Design review of a minibinder against proteinase inhibitor I78

The binder covers a patch of proteinase inhibitor I78, from Streptomycetaceae, where a long loop runs beside the protein's strands. The loop offers hydrophobic side chains, acidic groups and accessible backbone, and the strands add a tryptophan and an arginine. All structures and outcomes here are computer predictions, with nothing measured in a lab.

Target sequence, possibly one domain of the protein: MAPDSAAPDSPQDDPERDDPERYVGLSSETAEQRAHARGWSTVRVLAPDAIITMEFLSGRLNLAVQDGTVVRCWKG

Starting minibinder, 75 residues: QPPLPDDEEIDKMFDSFRTQVLSAFKVRGMSPKEIKKTLKEQYYDAKHSPKYKWSKKQKEELKKFLKELYKEAVQ

Here is the predicted structure of the unmutated complex.
């Protein structure tokens, strides 16, 4: 059993309605589990020093992770 | 076939890119010369990407965005 610190089984499994700010401060593991439960197709985990390309992908949630903790989160 | 970006998606893409690369420039301690080289490469990569059809106006917006980002990064 992998307990979730948030409410169980949110009725919101529509990523368009998810709020990225709710991921900031979570462990990377918890954030990934929540993102998948919320219906995100892809979760991209990035180091704070990663140089990304210019793109926007529907269904992807981005997590900038420092020392195992999400410090920024955004859609695309 | 991936959709073309609309103005709203382009704005989100620019904002997300700005936020992450400014963090990366700071964490890496990049010099202004290194920042300029990186942003120039990003311009060419985005402009020539097969993923999106950029209109002429959108290409000009991209160039303007990256020039302003450079100024912000080196202040």
């Amino acid at each position: 059993m992998a307990p979730d610190s948030a409410a169980p089984d949110s009725p919101q499994d529509d990523p368009e309605r998810d709020d990225p700010e709710r991921y900031v401060g979570l462990s990377s593991e918890t954030a990934e589990q929540r993102a998948h439960a919320r219906g995100w197709s892809t979760v991209r985990v990035l180091a704070p020093d990663a140089i990304i390309t210019m793109e926007f992908l529907s269904g992807r949630l981005n997590l900038a992770v420092q020392d195992g903790t999400v410090v920024r989160c955004w859609k695309g | 076939q991936p959709p073309l970006p609309d103005d709203e998606e382009i704005d989100k893409m620019f904002d997300s890119f700005r936020t992450q690369v400014l963090s990366a420039f700071k964490v890496r301690g990049m010099s202004p010369k290194e920042i300029k080289k990186t942003l120039k490469e990003q311009y060419y990569d985005a402009k020539h990407s097969p993923k999106y059809k950029w209109s002429k106006k959108q290409k000009e917006e991209l160039k303007k965005f990256l020039k302003e980002l450079y100024k912000e990064a080196v202040q």

The binder's first helix supplies most of the starting interface. Its M13, F14, F17, A24 and F25 lie along the target loop from D49 to E55, while its Q20, S23 and R28 form hydrogen bonds to the loop's backbone. Binder Q42 reaches that backbone from the second helix, and L62, F65 and L66 of the third helix gather around target M54. Each variant is made from and compared with the reference, the best design so far, which at first is the starting design.

The first variant, Q20M with L66Q, is predicted to bind more weakly. Binder Q20 hydrogen-bonds to target R72 and to the backbone of A47, P48 and A50. Methionine fills the same site beside target I52 and W74 but makes none of those bonds, and glutamine at binder position 66 loses steady contact with target M54. Either loss could account for the result.

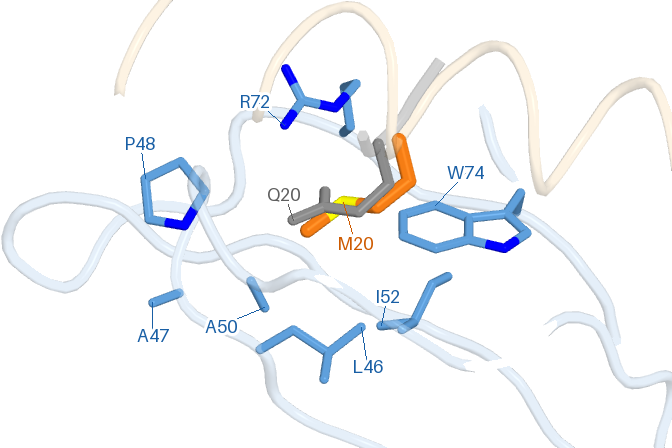
Q20M among target L46, A47, P48, A50, I52, R72 and W74, with the old side chain gray, the new one orange and target residues blue. Here and below, any dashes link polar atoms that lie close in one sampled model; the discussion ignores those that don't recur across predictions.

Combining K12W with Q42F is predicted to destabilize the complex. In the reference, K12 of the first helix rests against target F56, and Q42 bonds to the backbone of target I52. The variant cannot be placed reliably, so its contacts are unknown, although a phenylalanine side chain cannot supply the glutamine's hydrogen bond.

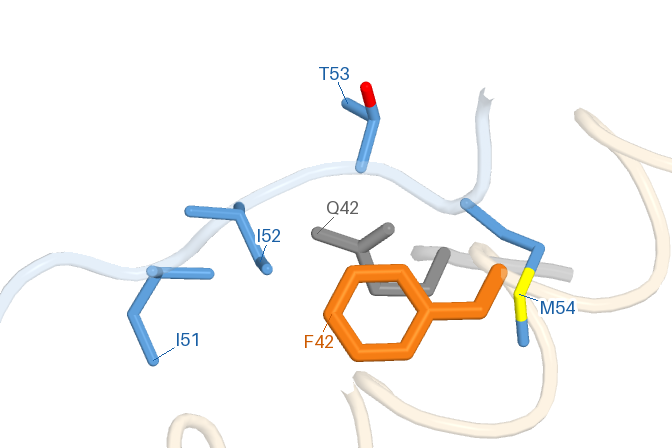
Q42F beside target I51, I52, T53 and M54.

With K12V and A24F, both in the first helix, the design is predicted to bind much more weakly. Binder K12 had touched target F56, and the small A24 had sat against target D49 and I51. No dependable arrangement emerges for the variant. A phenyl ring may be too large for the alanine's space, but its effect cannot be separated from that of K12V.

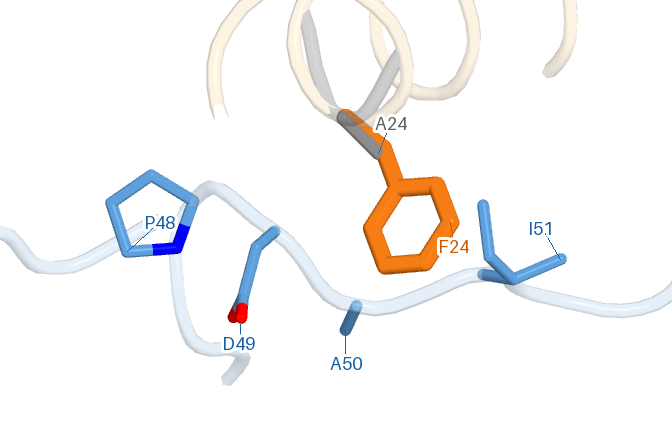
A24F near target P48, D49, A50 and I51, with the variant laid onto the reference pose.

F17D together with A24E is predicted to destabilize the complex greatly. Binder F17 normally covers target I52, T53 and M54, and A24 adjoins target D49. The new binding geometry is uncertain. Plausibly, aspartate is costly to bury against a largely hydrophobic stretch, while glutamate is repelled by the target's aspartate.

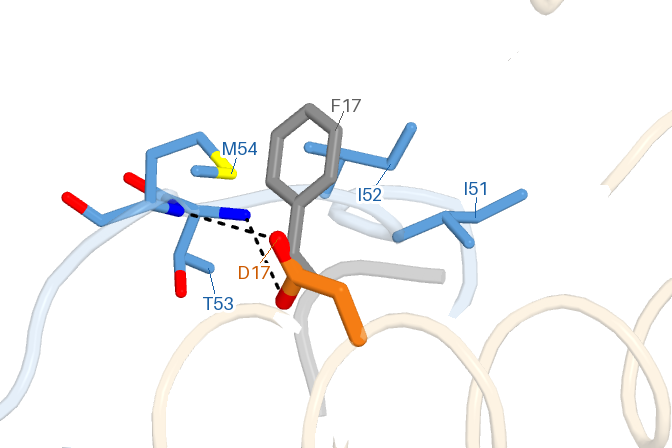
F17D against target I51, I52, T53 and M54.

The variant carrying M13N and T19W is predicted to bind far more weakly. In the reference's first helix, M13 contacts target M54 and E55, and T19 contacts target R72. Asparagine offers less nonpolar surface and tryptophan needs much more room, but without a trustworthy model of this complex neither explanation can be checked.

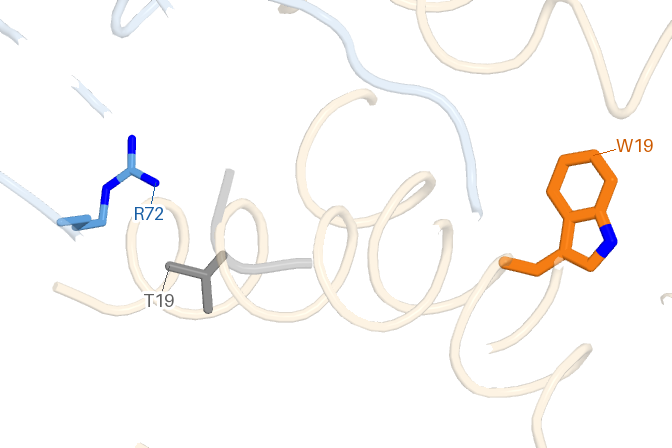
T19W beside target R72, with the variant superimposed on the reference pose.

The replacements F17A and R28Y are predicted to destabilize the complex. Where binder F17 spanned target I52 to M54, alanine only grazes M54. Tyrosine trades the hydrogen bond between binder R28 and the backbone of target D49 for contact with target P48, D49 and R72. The binder shifts, and its Q20 loses the bond to target A47, which suggests that one or both original side chains help hold the helix in place.

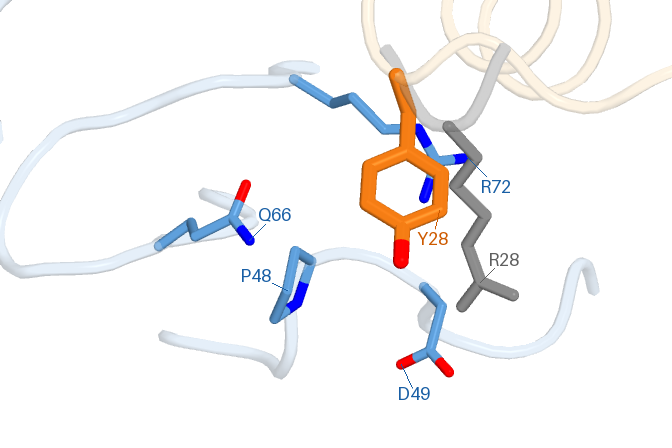
R28Y with target P48, D49, Q66 and R72, with the old binder laid onto the new pose.

A binder with M13H and Q20W is predicted to bind more weakly. Histidine bonds to the backbone of target M54 and touches F56 and G76. Tryptophan spreads over the glutamine's site, reaching target L46 and A64 and keeping the backbone bond to A50, but the bonds to A47, P48 and R72 disappear. The added contact apparently does not make up for what the original residues provide.

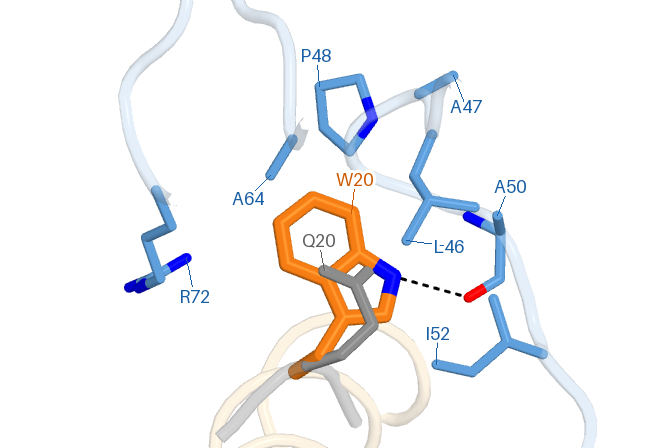
Q20W among target L46, A47, P48, A50, I52, A64 and R72.

Pairing E9Q with F25D is predicted to destabilize the complex. These positions lie toward opposite ends of the first helix, where E9 meets target F56 and F25 meets target I51. The variant's placement is unresolved. E9Q is chemically the milder replacement, so a charge beside the target's isoleucine is the likelier cause, though it is not tested alone.

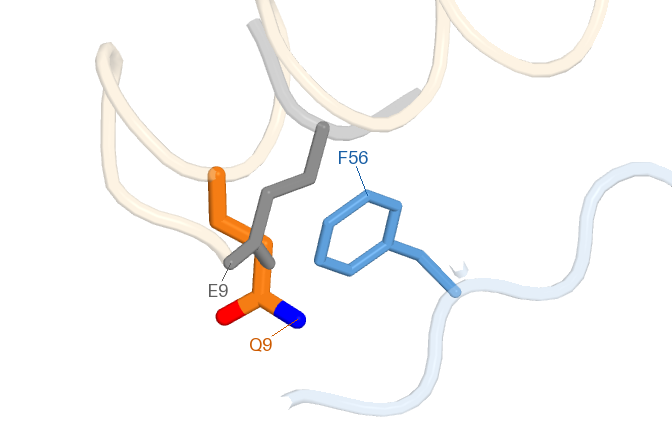
E9Q next to target F56.

With V27T and Q42V, the design is predicted to bind more weakly. Binder V27, late in the first helix, had leaned on target D49, whereas threonine just brushes target R72. Valine at position 42 touches target M54 but gives up the backbone bond to I52. The binder moves, perhaps for lack of that bond, and its K12 gains a salt bridge to target E16 while its S16 and T19 leave target W74 and R72.

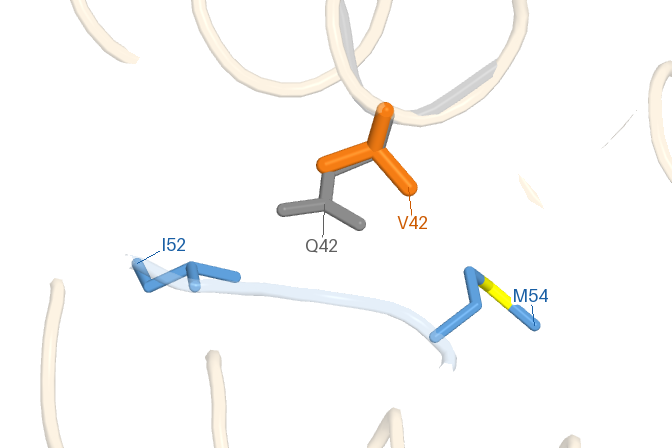
Q42V near target I52 and M54, with the old binder superimposed on the new pose.

A46L in the binder's second helix and L66V in its third are together predicted to destabilize the complex. The new leucine reaches target M54, which alanine scarcely met, but the shorter valine draws away from it, and binder M13 loses its contact with M54 too. Bulk added on one side of this methionine may not replace the packing lost on the others.

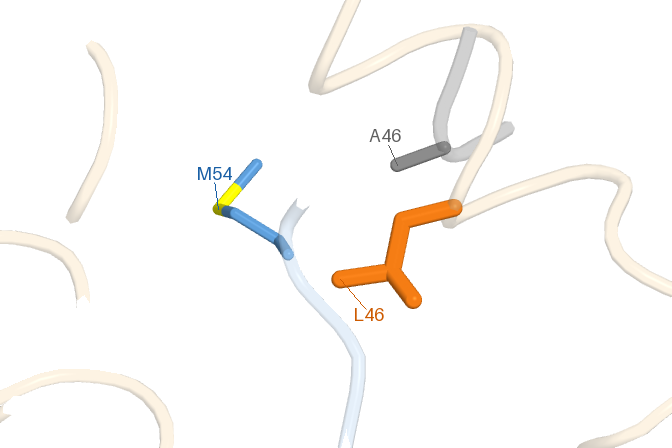
A46L beside target M54.

Q20I combined with R28L gives a design predicted to bind much more weakly. In the reference, these two side chains hydrogen-bond to the target backbone from A47 to D49 and on to A50. The variant has no reliable placement, but neither nonpolar side chain can make such bonds, so the first helix probably loses two holds on the loop at once.

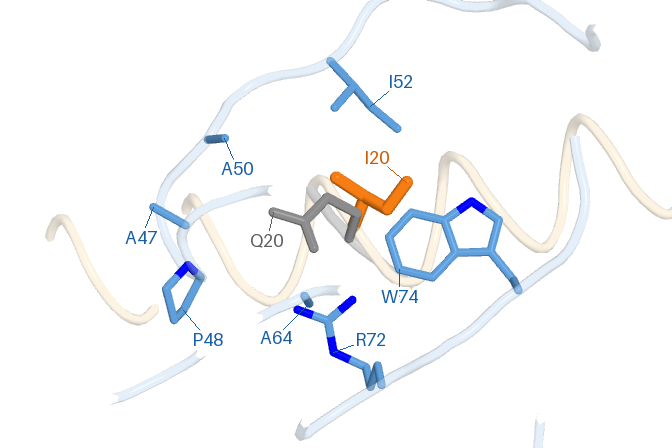
Q20I among target A47, P48, A50, I52, A64, R72 and W74, with the variant laid onto the reference pose.

The variant with S23P and V74T is predicted to stabilize the complex greatly. In the first helix, S23 had hydrogen-bonded to target R72 and the backbone of P48, and proline instead lies against R72. Binder R28 gains a salt bridge to target D49 and contact with I51, while binder T19 moves from target R72 to W74. Binder position 74, in the third helix, has no lasting contact with the target before or after. Proline is therefore the likelier contributor, perhaps by adjusting how the helix sits, but it is not tested alone, and both replacements enter the new reference.

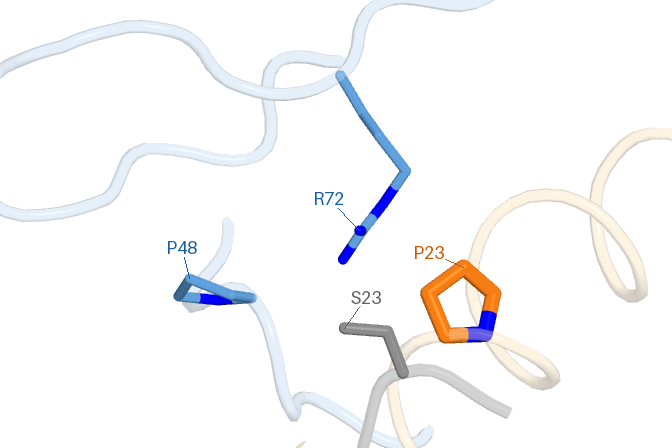
S23P beside target P48 and R72.

The neighbouring replacements Q20L and V21D are predicted to destabilize the complex severely. Binder Q20 still holds its hydrogen bonds in the reference, and V21 lies at the edge of contact with target I52. Where this variant sits is unclear. Leucine lacks the glutamine's amide, and aspartate may add the cost of a charge near a hydrophobic surface.

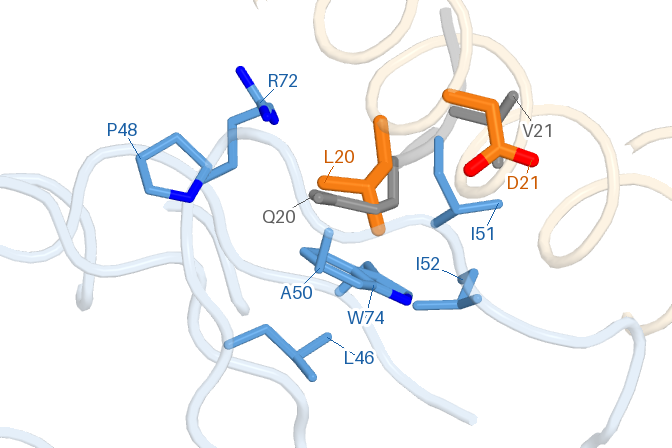
Q20L and V21D near target L46, P48, A50, I51, I52, R72 and W74.

With T19I and V27I, both in the first helix, the design is predicted to bind more tightly. Isoleucine at position 19 keeps the threonine's contact with target W74 and offers the ring a more hydrophobic partner. At position 27, isoleucine stays on target D49 and also reaches P48. Elsewhere, binder L66 regains contact with target M54. These modest enlargements seem to improve packing without disturbing the hydrogen bonds, and the pair is carried into the reference.

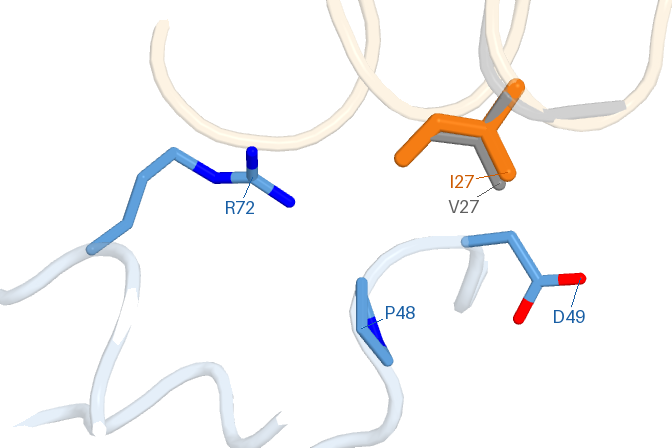
V27I next to target P48, D49 and R72.

A variant bearing S16M and Q20M is predicted to bind far more weakly. Binder S16 hydrogen-bonds to target W74 in the reference, whereas methionine only rests against it. The methionine at position 20 keeps contact with target I52 and W74 but loses all the glutamine's hydrogen bonds. Binder M13 and F17 also lose touch with target E55 and T53, respectively. Nonpolar contact appears to be a poor substitute for the polar bonds here.

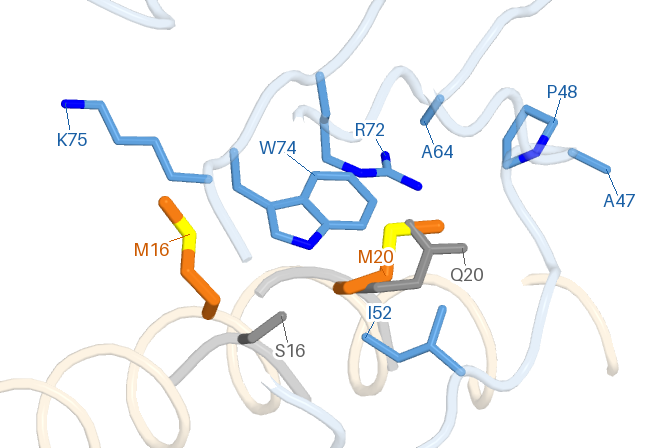
Q20M and S16M among target A47, P48, I52, A64, R72, W74 and K75.

I19L and R28K together are predicted to destabilize the complex. Leucine stays on target W74 and adds contact with R72. Lysine preserves the arginine's salt bridge to target D49 and its contact with I51, but not its hydrogen bond to the D49 backbone. That loss suggests positive charge alone is not enough at binder position 28, although the changed shape at position 19 may also contribute.

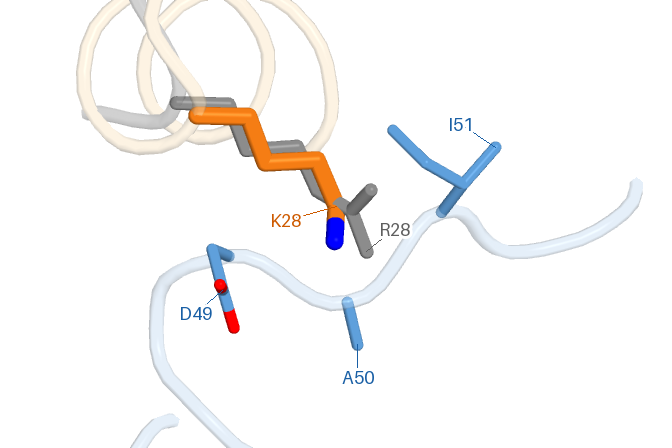
R28K beside target D49, A50 and I51.

With A24R and F25Q, the design is predicted to bind much more weakly. In the reference, binder A24 touches target D49 and F25 touches target I51. The new complex is too uncertain for its contacts to be read. Arginine may be too bulky for the site despite a charge complementary to the aspartate, and glutamine gives the isoleucine less hydrophobic cover.

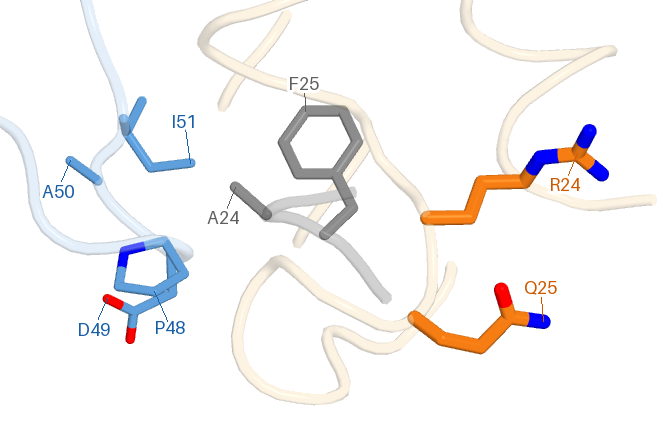
A24R and F25Q near target P48, D49, A50 and I51, with the variant superimposed on the reference pose.

The best design overall carries T19I, S23P, V27I and V74T. It is predicted to bind much more tightly than the starting design, and its interface is modelled with confidence.

Final minibinder: QPPLPDDEEIDKMFDSFRIQVLPAFKIRGMSPKEIKKTLKEQYYDAKHSPKYKWSKKQKEELKKFLKELYKEATQ

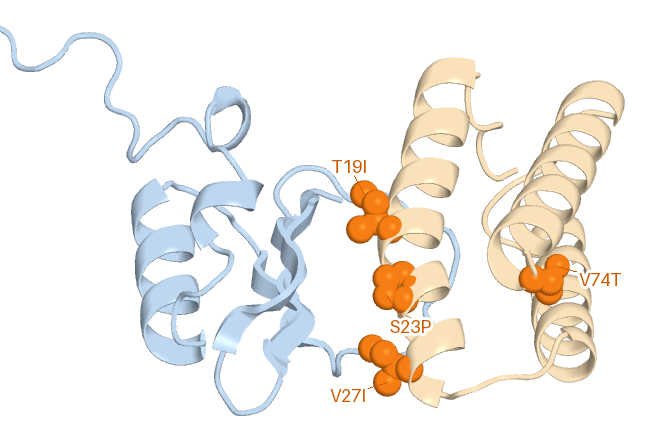
The whole final complex, with the target pale blue, the binder pale orange and the side chains that differ from the start as orange spheres.

The predictions favor a binder that hydrogen-bonds to the backbone of the target loop while covering its hydrophobic side chains. The main polar positions on the binder are Q20, which bonds to target A47, P48, A50 and R72, then R28, which holds both the backbone and the charge of target D49, and Q42, which bonds to target I52. Every variant that replaces one of these is predicted to bind more weakly, though each also carries a second replacement. For hydrophobic cover, the favored design has F17 across target I52 to M54, F25 on target I51, M13 by target E55 and F56, and F14, L62, F65 and L66 around target M54.

Along the binder's first helix, the predictions also favor proline at 23 against target R72, the pair of isoleucines at 19 and 27 against target W74 and P48, and a small residue at 24 beside target D49. They argue against trading the hydrogen bonds of binder Q20, R28 or Q42 for nonpolar bulk, placing polar or charged side chains at 17 or 25, crowding position 24, or thinning the packing around target M54.